The target is a cupin type-2 domain-containing protein from the Cyanobacteriota/Melainabacteria group.

Target sequence: MKRNVNYLLIAALCWTGLAAGAAAEPASVAAQRAAGPSAHQISQQIEYQAERPAKKVLFATPHYELILFAFDKGQNLPEHTEPFAAYVQLLEGEGILTLAGREIPLKAGEGFSLPADIPHGIKAPGRFKMLLLKQAGGH

Starting nanobody, numbered sequentially along the chain: QVQLQESGGGLVQAGGSLRLSCAASGNISSIYFMGWYRQAPGKEREFVAGIISGDTFYADSVKGRFTISRDNAKNTVYLQMNSLKPEDTAVYYCAAGVIGPSTNYWGQGTQVTVSS

All structures and binding effects described here are computed predictions, and none has been measured.

The first mutant combines F33→M in the binder's CDR1 with S102→Y in CDR3. F33 rests on target P115, and S102 makes a backbone hydrogen bond with target A85. Computed binding goes down sharply. M33 still meets P115, and Y102 keeps the backbone bond while reaching target F84, Q135 and G137. However, binder Y37 and N104 lose their hydrogen bonds to the target's A116–D117 loop, which may outweigh the gains.

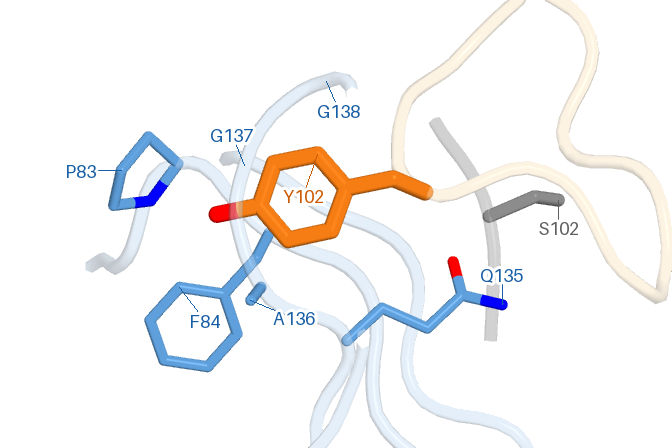
S102→Y near target F84, Q135 and G137, with the old binder laid onto the new pose; the old side chain is gray, the new one orange and the target blue. Only one of the repeated predictions is pictured each time, with dashes for its possible hydrogen bonds; the discussion ignores those that don't recur across predictions.

Back on the starting design, Y32→L in CDR1 is paired with F57→I in CDR2. Y32 lies against target S113 and P115 and hydrogen-bonds to the L114 backbone, while F57 covers target L99 and R102. This is a far poorer predicted binder, and the model cannot place it reliably. Smaller aliphatic groups may be inadequate substitutes for one or both rings.

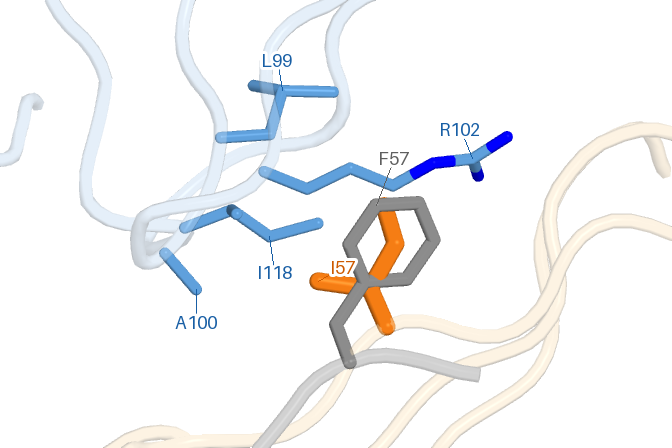
F57→I beside target L99, R102 and I118.

F33→Y alone adds a hydroxyl to the ring resting on target P115. It is predicted to be helpful, and the mutant becomes the running best. Y33 meets the same proline, so its contacts do not explain the gain.

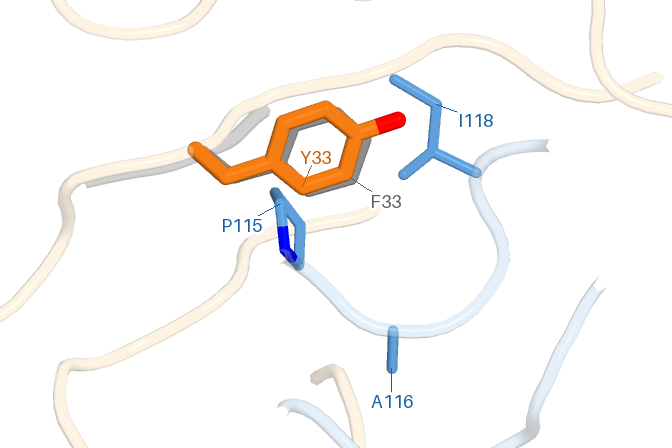
F33→Y beside target P115, A116 and I118.

Next come Y33→N, P101→Y and N104→H. Y33 sits on target P115; in CDR3, P101 touches target Y64 and K134, and N104 hydrogen-bonds to D117 and the A116 backbone. Together the mutations are expected to reduce affinity. N33 only grazes P115, Y101 finds no lasting partner, and H104 keeps the D117 bond but loses the one to A116. Binder Y32 also leaves target S113 and P115, so a loosened CDR1 is one plausible cause.

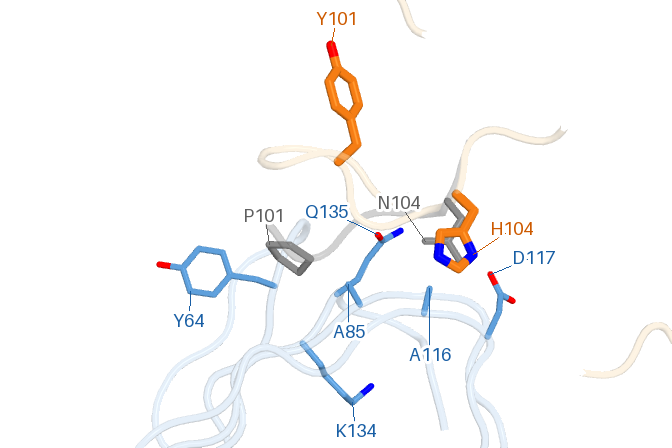
N104→H and P101→Y with target Y64, A116, D117 and K134.

T56→S removes a methyl group from a CDR2 residue whose backbone hydrogen-bonds to target R102. Computed binding is essentially unchanged, and the running best keeps T56. The bond survives, as one would expect of a main-chain contact.

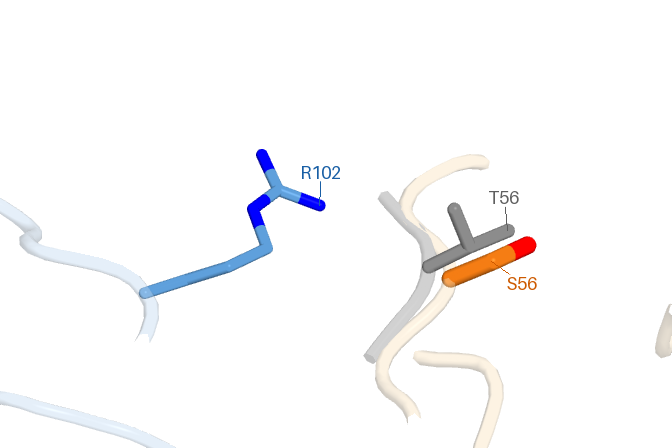
T56→S next to target R102.

T56→V instead replaces the hydroxyl of that residue with a methyl. This is predicted to be harmless but no improvement, so threonine stays. The backbone again holds target R102, suggesting that neither branch of the threonine contributes much.

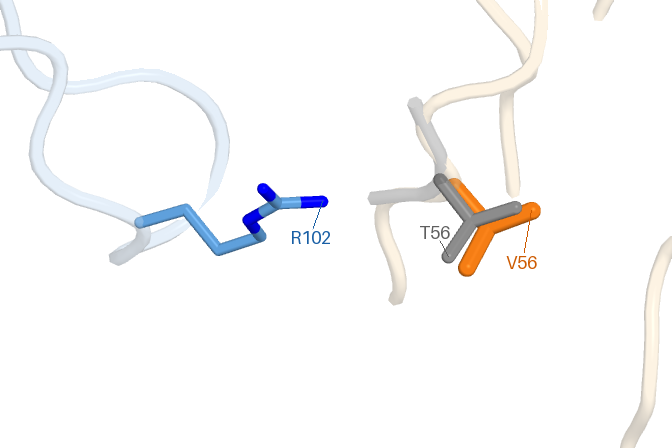
T56→V next to target R102.

Y33→W and F57→D alter the ring on target P115 and the ring that, in the running best, spans target L99, R102, I104 and I118. The mutant is much less likely to bind, by the model, and has no dependable docked position. Aspartate probably suits that largely hydrophobic patch badly despite the nearby arginine, though the bulky tryptophan could also contribute.

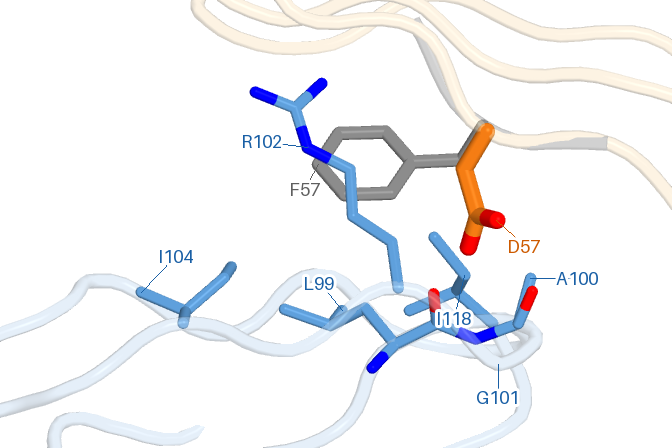
F57→D laid onto the earlier design's pose, among target L99, R102, I104 and I118.

F57→S changes only the ring over that patch. Computed binding falls steeply, and again no trustworthy complex emerges. This isolates position 57: a small polar residue presumably leaves the target's L99, I104 and I118 without nonpolar cover.

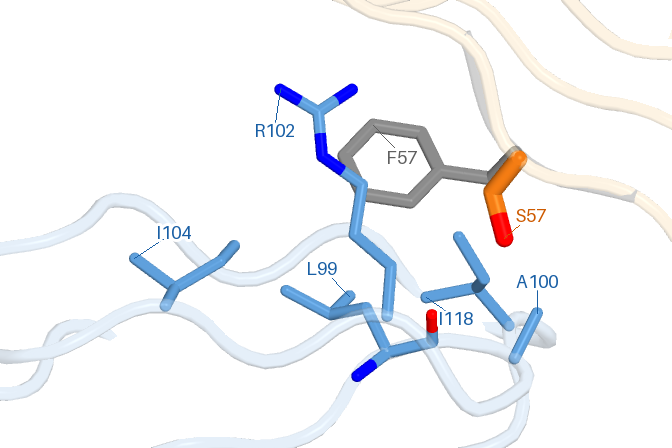
F57→S laid onto the earlier design's pose, among target L99, R102, I104 and I118.

G100→E and T103→K put charges into CDR3, where G100 just brushes target A85 and T103 leans on target F84. The result is a better predicted binder, and both mutations enter the running best. E100 hydrogen-bonds to target Y64, K103 stays against F84, and binder S102 gains a hydrogen bond to target Q135, although P101 leaves Y64. The added polar contacts may help, but neither mutation can be credited alone.

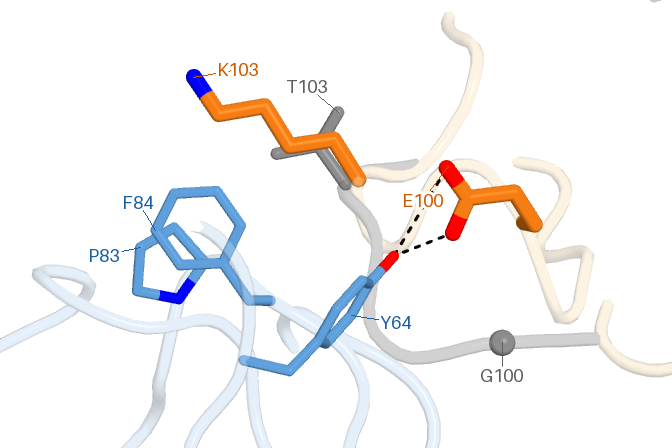
G100→E and T103→K near target Y64, P83 and F84, with the old binder laid onto the new pose.

On that background come F57→Y, P101→R and S102→P. F57 covers the target's L99 patch, P101 now has no stable contact, and S102 touches target F84 and bonds to A85 and Q135. Computed binding goes up, making this the running best. Y57 covers the same residues, R101 finds no steady partner, and P102 retains F84 and the A85 backbone bond. The bond to Q135 and that between binder E100 and target Y64 both disappear, so the contacts offer no clear reason for the gain.

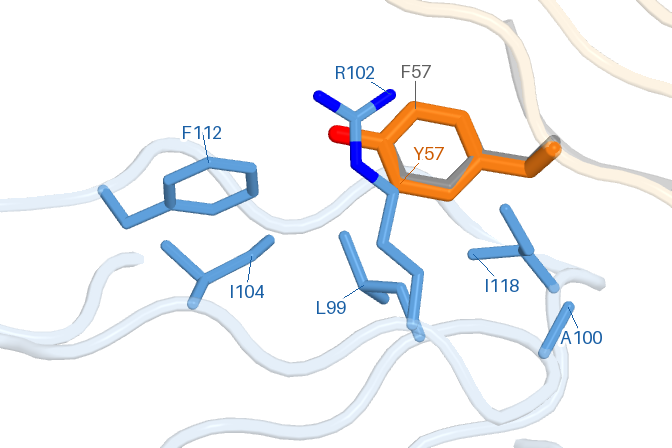
F57→Y with target L99, R102, I104 and I118.

Y57→R and Y58→L replace neighboring CDR2 tyrosines, the former on the L99 patch and the latter only skimming target A100. The pair is predicted to be very harmful. The binder shifts: R57 forms a salt bridge with target E79, L58 makes no lasting contact, and binder Y32 and Y33 both leave target P115. The new ion pair apparently cannot make up for the displaced aromatic contacts.

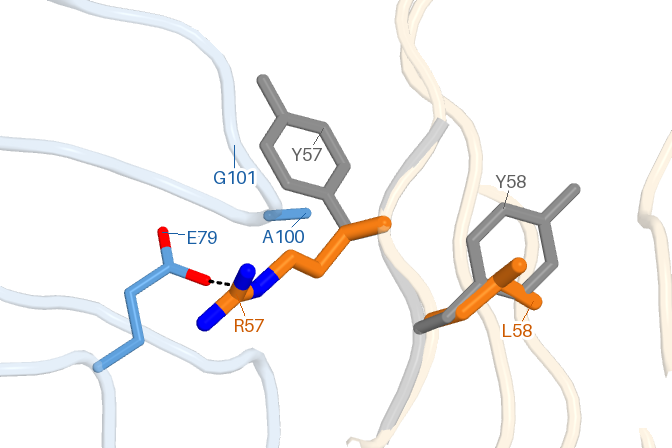
Y57→R and Y58→L near target E79, A100 and G101, with the old binder laid onto the new pose.

Y33→G and D55→G strip away the ring on target P115 and the CDR2 carboxylate that forms a salt bridge with target R102. This is expected to reduce affinity greatly. G33 loses hold of the target, G55 hardly reaches R102, and binder Y57 slips off target I118. Either missing side chain could matter, as could the flexibility glycine brings.

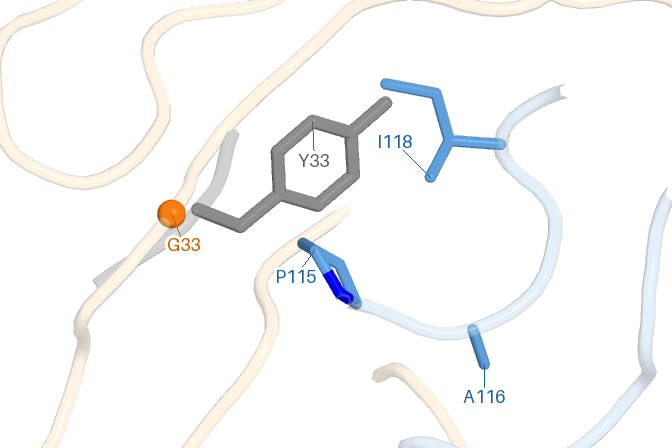
Y33→G beside target P115, A116 and I118.

K103→Y exchanges the lysine lying against target F84 for a ring. The mutant is about as likely to bind, by the model, and lysine is retained. Y103 touches target P83 as well as F84, but binder P102 loses F84, so the changes may cancel. A positive charge seems unnecessary here.

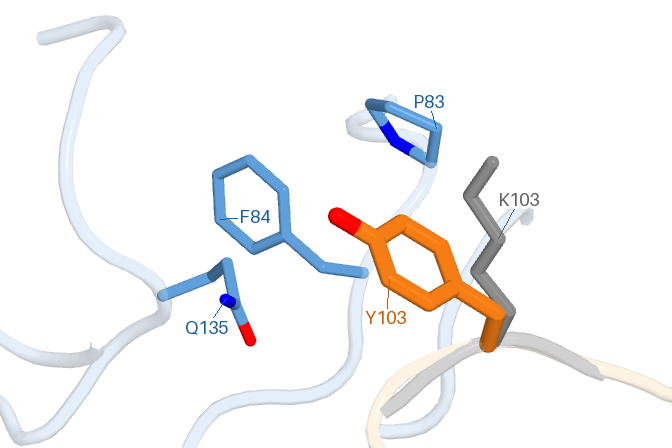
K103→Y near target P83, F84 and Q135.

Y32→E, Y33→D and Y57→F affect the CDR1 rings over target S113 and P115 and the ring on the L99 patch. The combination is a much poorer predicted binder. E32 disengages, D33 scarcely reaches P115, F57 keeps only L99 and R102, and binder Y37 loses its bond to target D117. Since phenylalanine served at 57 earlier, the acids are the likelier cause, being poor partners for a nonpolar proline ring.

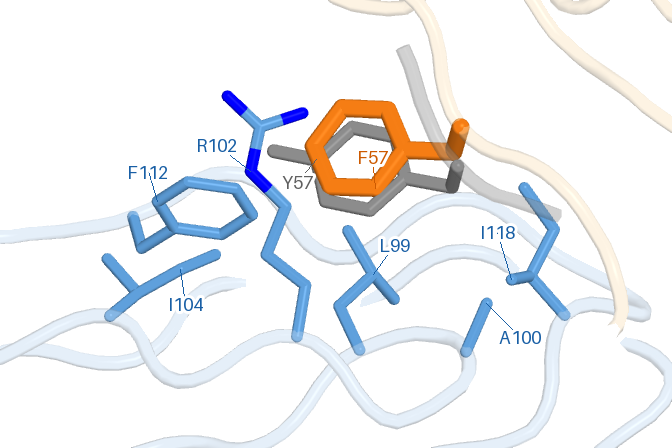
Y57→F with target L99, R102, I104 and I118.

I28→T changes a CDR1 residue with no regular target contact, while P102→S reverts the proline that meets target F84 and A85. Computed binding holds about level, and neither is carried forward. T28 also stays clear of the target. S102 keeps F84 and the A85 backbone bond and regains the bond to Q135, suggesting that the main chain matters more here than the choice between serine and proline.

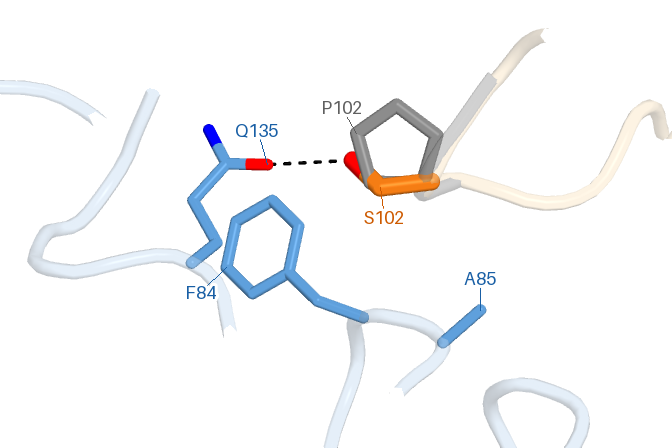
P102→S with target F84, A85 and Q135.

Y33→F removes the hydroxyl from the ring on target P115, and D55→N neutralizes the partner of target R102. The mutant is less likely to bind, by the model. F33 and N55 still touch those residues, but the salt bridge is gone, and binder I52 and Y57 lose target F112 and I118, respectively. The charge may matter, but undoing the favorable F33→Y mutation could itself explain the drop.

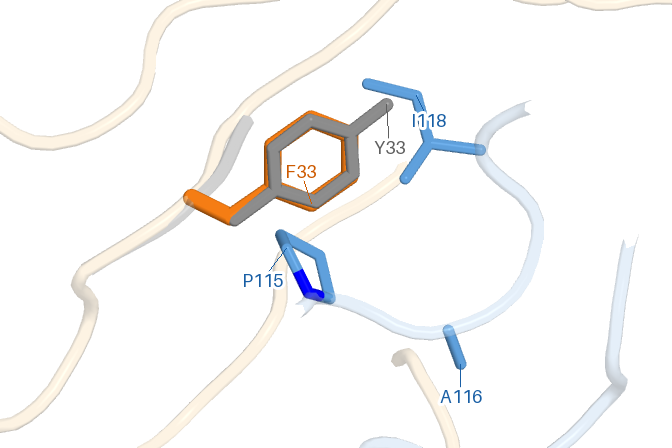
Y33→F beside target P115, A116 and I118.

The best design overall carries F33→Y, F57→Y, G100→E, P101→R, S102→P and T103→K. It is a far better predicted binder than the start, with a confidently modelled interface.

Final sequence: QVQLQESGGGLVQAGGSLRLSCAASGNISSIYYMGWYRQAPGKEREFVAGIISGDTYYADSVKGRFTISRDNAKNTVYLQMNSLKPEDTAVYYCAAGVIERPKNYWGQGTQVTVSS

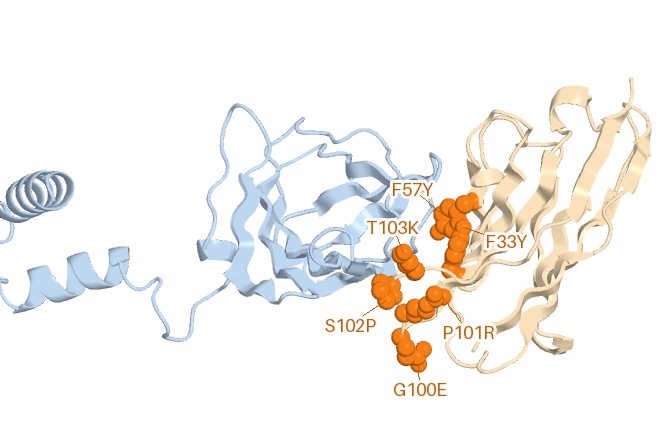
The final complex, with the target pale blue, the binder pale orange and side chains that differ from the start as orange spheres.

For this target, the predictions favor aromatic cover at two sites. Binder position 57 wants tyrosine or phenylalanine over target L99, R102, I104 and I118. Positions 32 and 33 do best as tyrosines against target P115, although 32 is only ever changed alongside other mutations. The same caveat applies to D55, whose salt bridge with target R102 looks worth keeping.

Binder 56 and 102 hydrogen-bond through their backbones to target R102 and A85, and they allow some freedom: threonine, serine or valine at 56, and proline or serine at 102. Lysine and tyrosine do equally well at 103, against target F84. Binder Y37, N104 and W106 hold target D117, while F47 and I52 add nonpolar contacts around target I118 and P115; of these, only N104 is varied, and never alone.

The predictions argue against small or charged replacements for the rings at 32, 33 and 57, and against new contacts that come at the cost of the grip on the target's P115–I118 loop.